# Nanobody contacts on a cyanobacterial SH3 domain-containing protein

This site on an SH3 domain-containing protein from Cyanobacteriota poses a mixed chemical problem. Its strands present hydrophobic side chains and backbone groups, while the surrounding loops carry acidic residues. A binder has to cover nonpolar surface without leaving polar groups cut off from both water and a partner. All structures and binding effects here are computed predictions, with no laboratory measurement behind them.

Target sequence: MKRQTLHPFLTTTLATILFGLTATRLLADPISITSDFSAPVTRSGQSGGAVDSNDCGFVPSAPQEVIQVSERMNYLRMSVESEGENPTLLVKGPNGRFCILADSGDGASMSGVWMPGTYEVYVGDEQGQNHQYTLRLSTQQ

Starting nanobody: QVQLVESGGGLVQAGGSLRLSCAASGFTVSDSQMAWYRQAPGKEREWVAAIGSRSGKTKYADSVKGRFTISRDNAKNTVYLQMNSLKPEDTAVYYCYVAGHSFYWGQGTQVTVSA

Computed backbone of the complex, before any changes:
């Protein structure tokens, strides 16, 4: 009588593939505004994103620009021009959240007094499109 | 210094009209985007209407389009919100806003629409 023995125990190796999904957000390099600010600063990027802001169009989940103002600026102009017609500026600053809409093909702009603090700037698109933008900071109108 | 003074709120029956005023000083209203926001009790502040700087182009939230009109009088340095066919859901504090100049939200002006 020949008995065949059953096969050895198959060890199921539970390979837990831990993909550490670290969403590495690329932080915008801050723009520092001090009292001696005199030359324009220009930044470029892509407008729009996946976040529907309701009042400011479609914006990215992270700010494209971070502006640090060290002291009260009596006049500072921020403007954005876009290859599209409907750029927006969503600004989260020391005094709250503001939406600036494009003005008849002139892009979107915010000018006047800037209080000290950090301004997070999102360049949106009202139509949910993505276009090349140019953002400018200047002491000139 | 920059100042915005809202006025013209009040109590009105549904279907009625009000005209809000925003008197500005310390800047020229045609040089900046001007807007109206509102905040109802227990709700987030919401955008209502905007008027562009140089062009005077107007935009409205869907909830007020066709009923509200934003305008400005450059000689008086004043922005207006004409509110027609008012509804109870328009009940809120209305705030004037200028891009770049609104350091603080002002007191606003209360609008109350009774059924």
């Amino acid at each position: 009588m020949k008995r065949q023995t059953l096969h050895p125990f198959l060890t199921t190796t539970l390979a837990t593939i831990l993909f550490g999904l670290t969403a590495t957000r690329l932080l915008a390099d801050p723009i520092s505004i001090t009292s001696d600010f005199s030359a324009p600063v220009t930044r470029s990027g892509q407008s729009g994103g996946a976040v529907d802001s309701n009042d400011c169009g479609f914006v990215p989940s992270a700010p494209q620009e971070v502006i640090q103002v060290s002291e009260r600026m009596n006049y500072l102009r921020m403007s954005v021009e876009s290859e599209g017609e409907n750029p927006t500026l969503l600004v989260k600053g020391p005094n709250g959240r503001f939406c600036i809409l494009a003005d008849s093909g002139d892009g979107a702009s915010m000018s006047g007094v800037w209080m000290p603090g950090t301004y997070e700037v999102y360049v949106g698109d009202e139509q949910g499109q993505n276009h090349q933008y140019t953002l400018r900071l200047s002491t000139q109108q | 210094q920059v100042q915005l003074v809202e006025s013209g709120g009040g109590l009105v029956q549904a279907g009625g009209s009000l005209r809000l005023s925003c008197a500005a000083s310390g800047f020229t209203v045609s040089d900046s985007q001007m807007a109206w926001y509102r905040q109802a009790p227990g709700k987030e502040r919401e955008w209502v209407a905007a008027i562009g700087s140089r062009s005077g182009k107007t935009k409205y939230a869907d909830s007020v389009k066709g009923r509200f009109t934003i305008s400005r009088d450059n000689a008086k340095n004043t922005v207006y919100l004409q509110m027609n066919s008012l509804k109870p859901e328009d009940t809120a504090v209305y705030y004037c806003y200028v891009a770049g100049h609104s350091f603080y939200w002002g007191q606003g002006t209360q609008v109350t629409v009774s059924a």

Numbering is sequential along each chain, not an antibody scheme, and residues belong to the nanobody unless labelled as the target's. Initially, Q33 in CDR1 hydrogen bonds to the backbone of target C99 and L101. In CDR2, positions 53 to 55 hydrogen bond to target D103, and K59 pairs with target E126. Y97 in CDR3 and framework W105 rest against target F98. Each design is made from, and compared with, the best so far, called the parent.

## CDR3 and CDR2 along the target's strands

Design 1 changes A to H at position 99 and F to Y at position 103, and computed binding goes down sharply. In the parent, these CDR3 residues make only glancing contacts, A99 with target I100 and S109, and F103 with target N95. The variant has no reliable pose, so contacts cannot explain the loss.

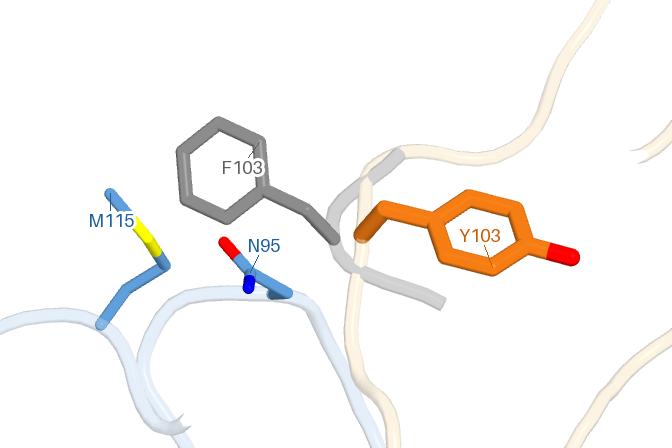
F to Y at position 103 near target N95 and M115, with the variant laid onto the parent's pose, the old side chain gray, the new one orange and target residues blue. Throughout, dashed lines are the polar contacts of just the one model drawn; only those that persist from model to model count as bonds in the text.

Design 2, with G to D at position 52 and A to E at position 99, is far inferior by the score. No dependable complex is predicted. G52 lies beside target D103 and A99 beside target I100, so the new acids may face charge repulsion and a nonpolar neighbor, respectively.

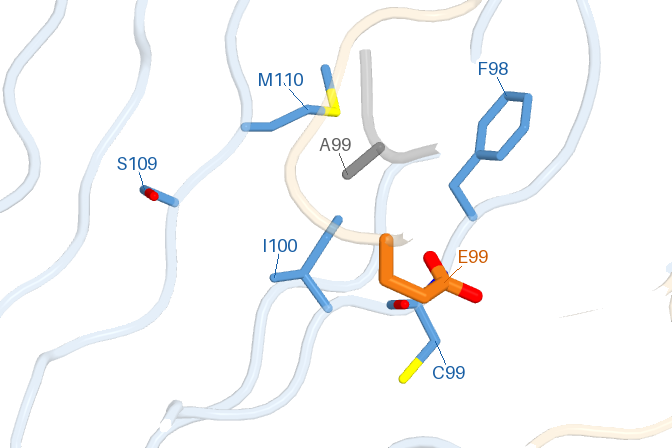
A to E at position 99, with target F98, I100 and M110.

In design 3, G to V at position 52 and H to S at position 101 send computed binding up. Where glycine only grazes target D103, valine packs against target L101 and D103, plausibly filling a gap. S101 replaces histidine's loose contacts with a backbone-to-backbone hydrogen bond to target S111, and R54 gains a salt bridge to target D106. Either mutation could be responsible, and both enter the new parent.

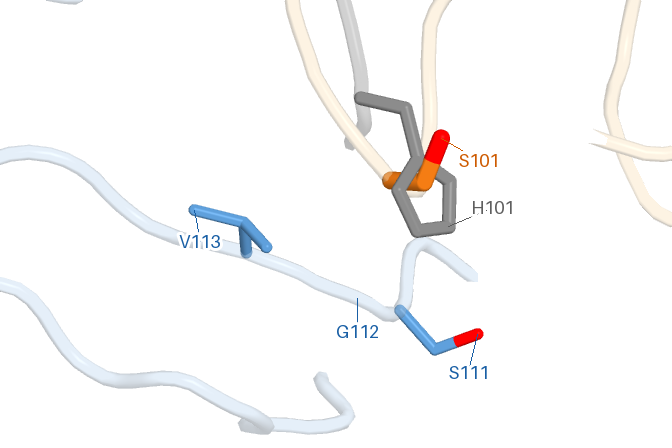
H to S at position 101, with target S111, G112 and V113.

Design 4 changes V to Y at position 52 and S to H at position 101, and is inferior by the score. Tyrosine keeps the packing on target L101 but not D103, and histidine gives up the bond to target S111. The S55 backbone bond to target D103 and the K57 salt bridge to target E126 also disappear, suggesting that the ring disturbs CDR2.

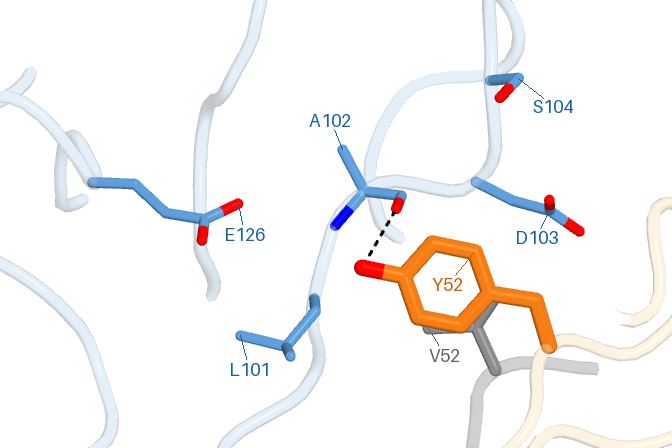
V to Y at position 52, with target L101, D103 and E126.

With V to Y at position 52 and G to I at position 100, computed binding goes down steeply in design 5. The nanobody cannot be placed with confidence. The parent's G100 just reaches target M110 and S111, so crowding is possible there as well as at position 52.

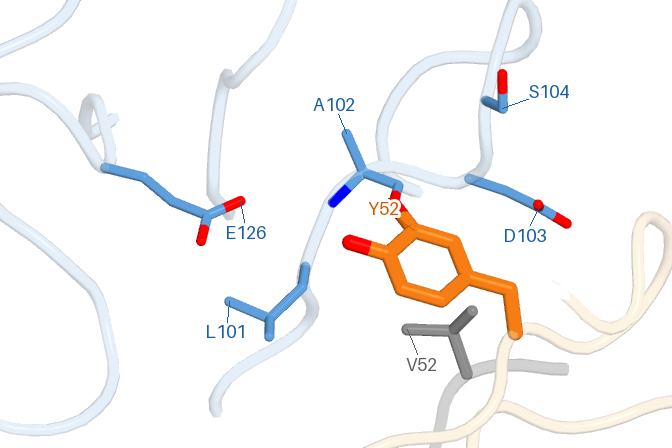
V to Y at position 52, beside target L101, A102 and D103.

Design 6 combines S to T at position 53 with F to Y at position 103 and scores about level with the parent, which stays. Threonine preserves both a hydroxyl and the hydrogen bond to target D103. Tyrosine trades phenylalanine's packing on target N95, M110 and Y119 for faint contact with target N95 and M115. Its tolerance here points tentatively to H99 as the trouble in design 1.

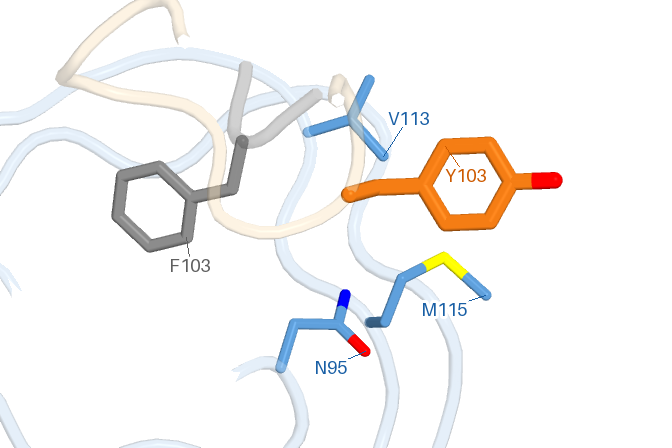
F to Y at position 103 near target N95, V113 and M115, with the parent laid onto the new pose.

Design 7 makes S to Q at position 101 and F to N at position 103, and computed binding hardly moves. Neither new residue holds a stable target contact, and Q33 stops packing against target I100. The S101 backbone bond and the F103 packing therefore seem dispensable in this parent, which is retained.

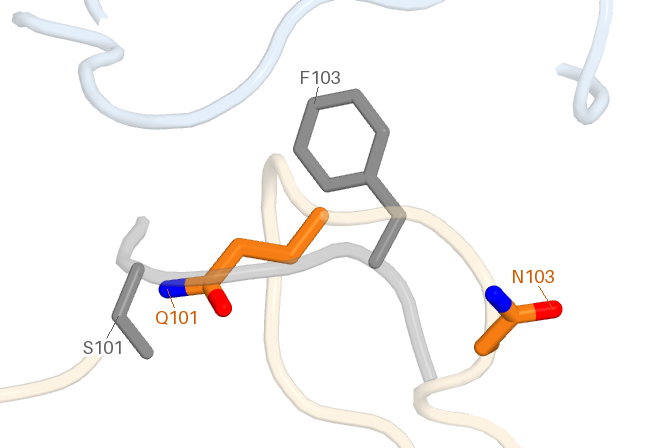
S to Q at position 101 and F to N at position 103, with the parent laid onto the new pose and no target residue close enough to draw.

## The acidic loops and neighboring strands

R to K at position 54 and K to W at position 59 leave design 8 inferior by the score. K54 keeps the backbone bond to target D103 but lacks arginine's salt bridge to target D106. W59 lies against target L101 and E126 but cannot replace lysine's charge, and K57 also loses its salt bridge to that glutamate. Weaker charge pairing is a likely cause.

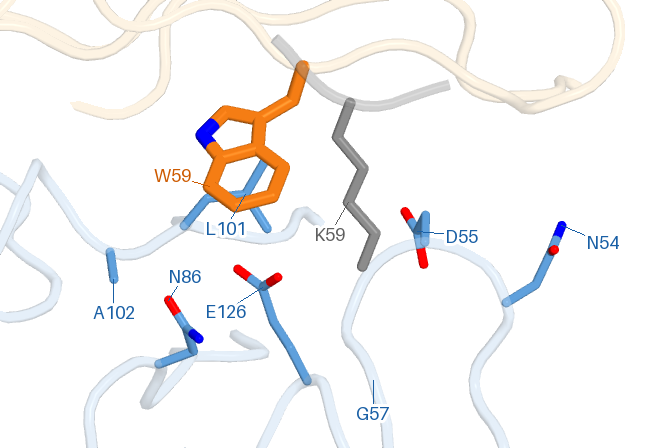
K to W at position 59, with target D55, L101 and E126.

Design 9 pairs R to K at position 54 with A to P at position 99, and computed binding goes up. This time K54 preserves the salt bridge to target D106. Proline packs against target I100, which alanine scarcely reaches, and its ring may also steady CDR3. S53 gains a backbone bond to target D103, while F103 leaves target M110. Neither mutation is tested alone, and both are carried forward.

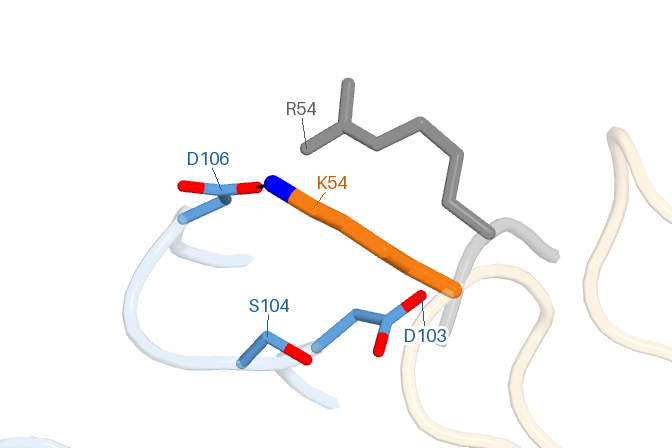
R to K at position 54, with target D103, S104 and D106.

For design 10, S to D at position 101 and S to G at position 102 leave computed binding essentially unchanged. S101 only brushes target V113 in this parent, whereas D101 bonds backbone to backbone with target S111. Position 102 remains peripheral. Framework Y37 gains packing on target F98 as Q33 loses it on target L101, perhaps an even exchange. The parent stays.

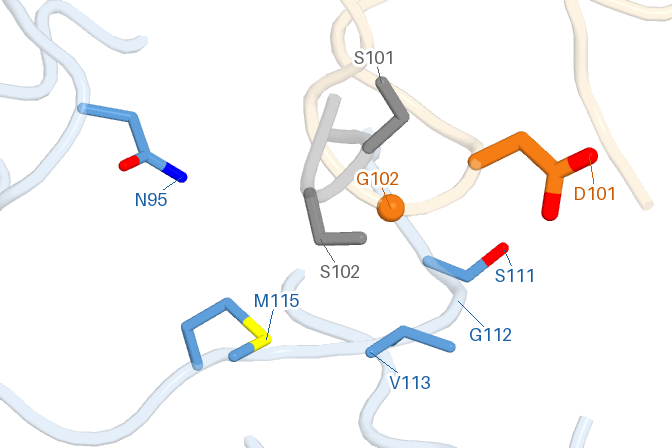
S to D at position 101 and S to G at position 102, with target N95, S111 and V113.

Design 11 carries V to Y at position 52 and K to R at position 57, and is inferior by the score. Tyrosine keeps valine's partners while adding packing on target A102 and a hydrogen bond to target E126. Arginine maintains the salt bridge to that glutamate, and F103 and W105 gain packing too. These contacts do not explain the decline, although every design with Y52 has fallen behind its parent.

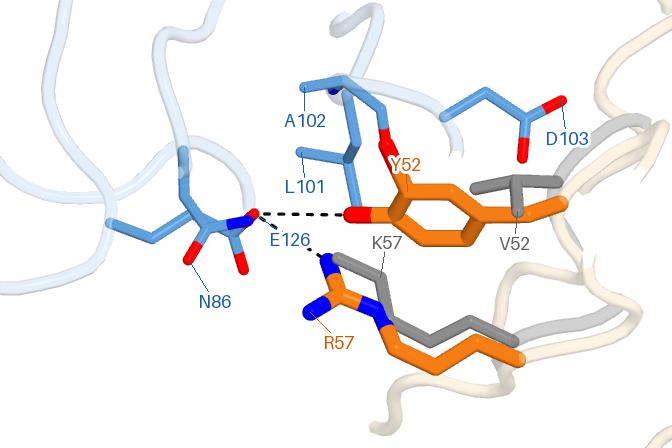
V to Y at position 52 and K to R at position 57, with target L101, D103 and E126.

## The CDR3 tip and the CDR2 edge

Design 12 changes S to F at position 101 and F to P at position 103, and is far superior by the score. In place of serine's slight touch on target V113, F101 nestles against target F98, M110, S111, W114 and Y119, and its backbone hydrogen bonds to target N95. Burying this largely hydrophobic patch plausibly outweighs the lost packing of Y97 on target F98. P103 replaces a residue with no steady contact and merely skims target N95, though it may help shape the loop. Both mutations pass into the parent.

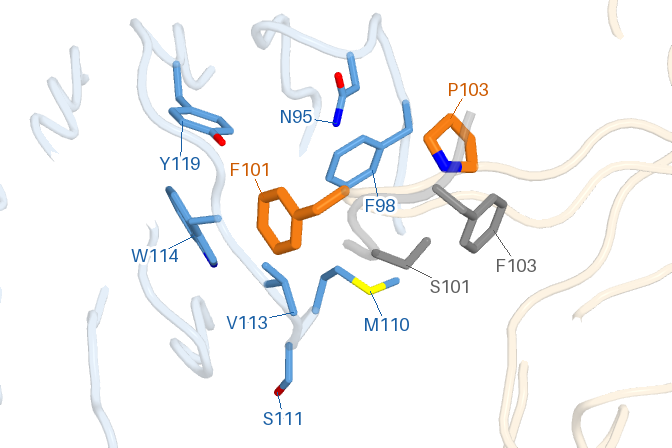
S to F at position 101 and F to P at position 103, with target N95, F98, M110, W114 and Y119.

With S to R at position 53 and K to R at position 59, computed binding holds about steady in design 13. Position 53 bonds to target D103 through its backbone, which arginine preserves. R59 keeps the salt bridge to target E126 and gains a bond to the backbone of target A102, while K57 loses both interactions. One cation apparently takes over from another, and the parent is kept.

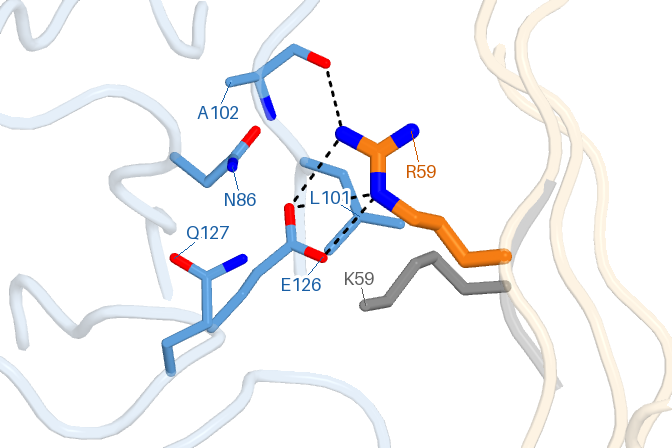
K to R at position 59, with target L101, A102 and E126.

Design 14 introduces V to N at position 52 and P to H at position 103, and computed binding goes down markedly. Asparagine exchanges valine's packing on target L101 and D103 for a hydrogen bond to the backbone of target A102. H103 is as marginal as proline, yet F101 loses its bond to target N95 and its packing on target S111. Both poorer CDR2 packing and a shifted CDR3 may contribute.

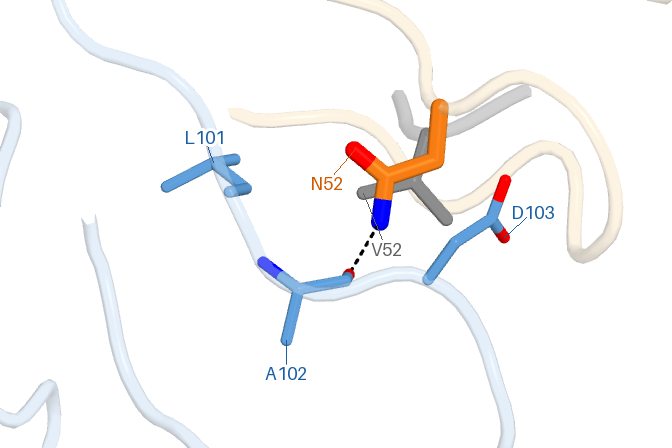
V to N at position 52, with target L101, A102 and D103.

## The strand backbone and its flanking side chains

Q to R at position 33 and K to R at position 59 make design 15 far inferior by the score. No trustworthy pose emerges. Because R59 is tolerated in design 13, suspicion falls on R33. Glutamine's amide can both donate and accept hydrogen bonds at the backbone of target C99 and L101, whereas arginine's longer side chain only donates.

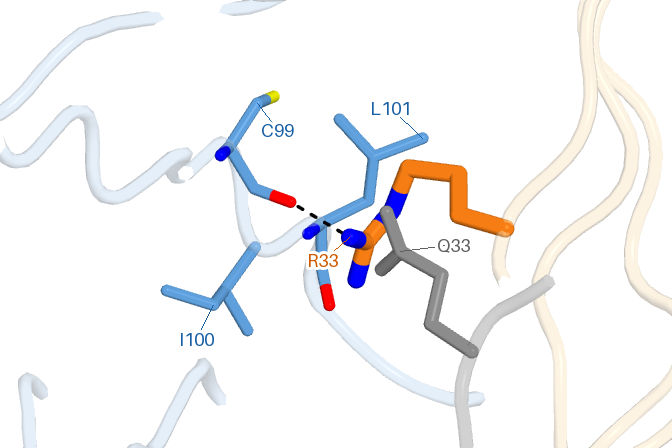
Q to R at position 33, with target C99, I100 and L101.

Design 16, with S to K at position 53 and F to V at position 101, is about equal by the score and does not replace the parent. K53 retains the backbone bond to target D103. Valine loses target S111 and Y119 and picks up target G112, while keeping the bond to target N95 and the packing on target F98, M110 and W114. A smaller hydrophobic residue appears sufficient here.

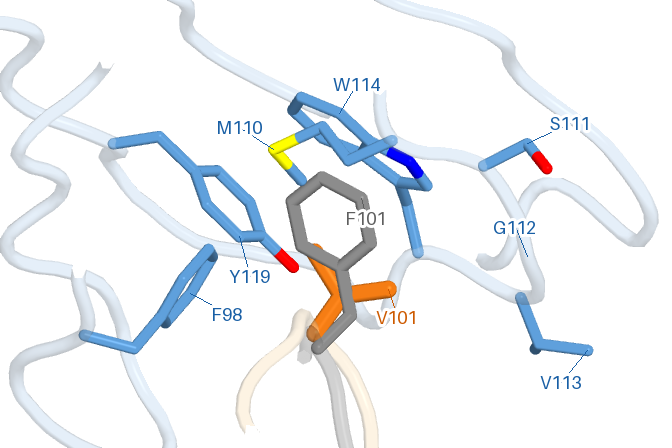
F to V at position 101, with target F98, M110, W114 and Y119.

In design 17, P to W at position 99 and G to F at position 100 bring computed binding down. Tryptophan adds target M110 to proline's partners, target F98 and I100, while F100 finds no lasting contact where glycine had slight ones. Meanwhile F101 loses its bond to target N95 and its packing on target F98 and M110, suggesting that the bulky neighbors displace it.

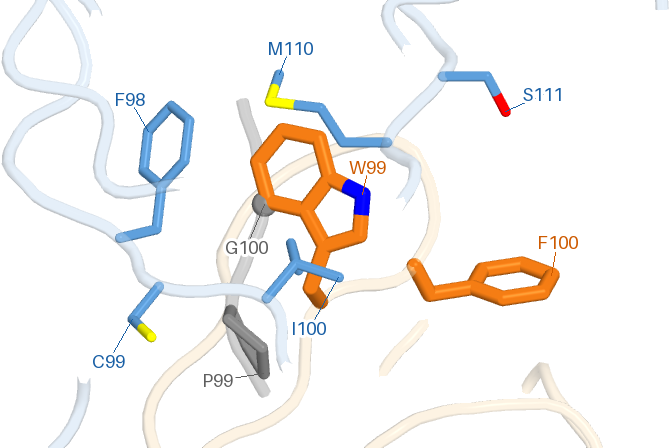
P to W at position 99 and G to F at position 100, with target F98, I100 and M110.

## The whole interface

Design 12 is the best overall, with a confidently predicted interface and computed binding far above the start. It carries V52, K54, P99, F101 and P103.

Its sequence: QVQLVESGGGLVQAGGSLRLSCAASGFTVSDSQMAWYRQAPGKEREWVAAIVSKSGKTKYADSVKGRFTISRDNAKNTVYLQMNSLKPEDTAVYYCYVPGFSPYWGQGTQVTVSA

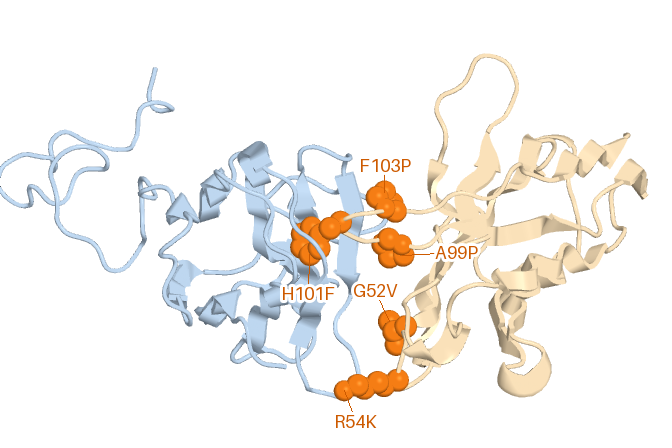
The whole final complex, with the target pale blue, the nanobody pale orange and side chains that differ from the start as orange spheres.

The predictions favor a hydrophobic residue at position 101, phenylalanine or valine, against target F98, M110 and W114. They also favor compact nonpolar residues nearby, with P99 on target F98 and I100 and V52 on target L101. Proline accompanies this arrangement at position 103, although paired mutations leave individual contributions uncertain.

On the polar side, the favored binder keeps the Q33 amide against the target's strand backbone, hydrogen bonds from positions 53 to 55 to target D103, and positive charge at positions 57 and 59 near target E126. Position 53 accepts several polar side chains. The changes to avoid, judging by computed binding, are tyrosine, asparagine or aspartate at 52, bulky or acidic residues at 99, large replacements for G100, arginine at 33 and tryptophan at 59.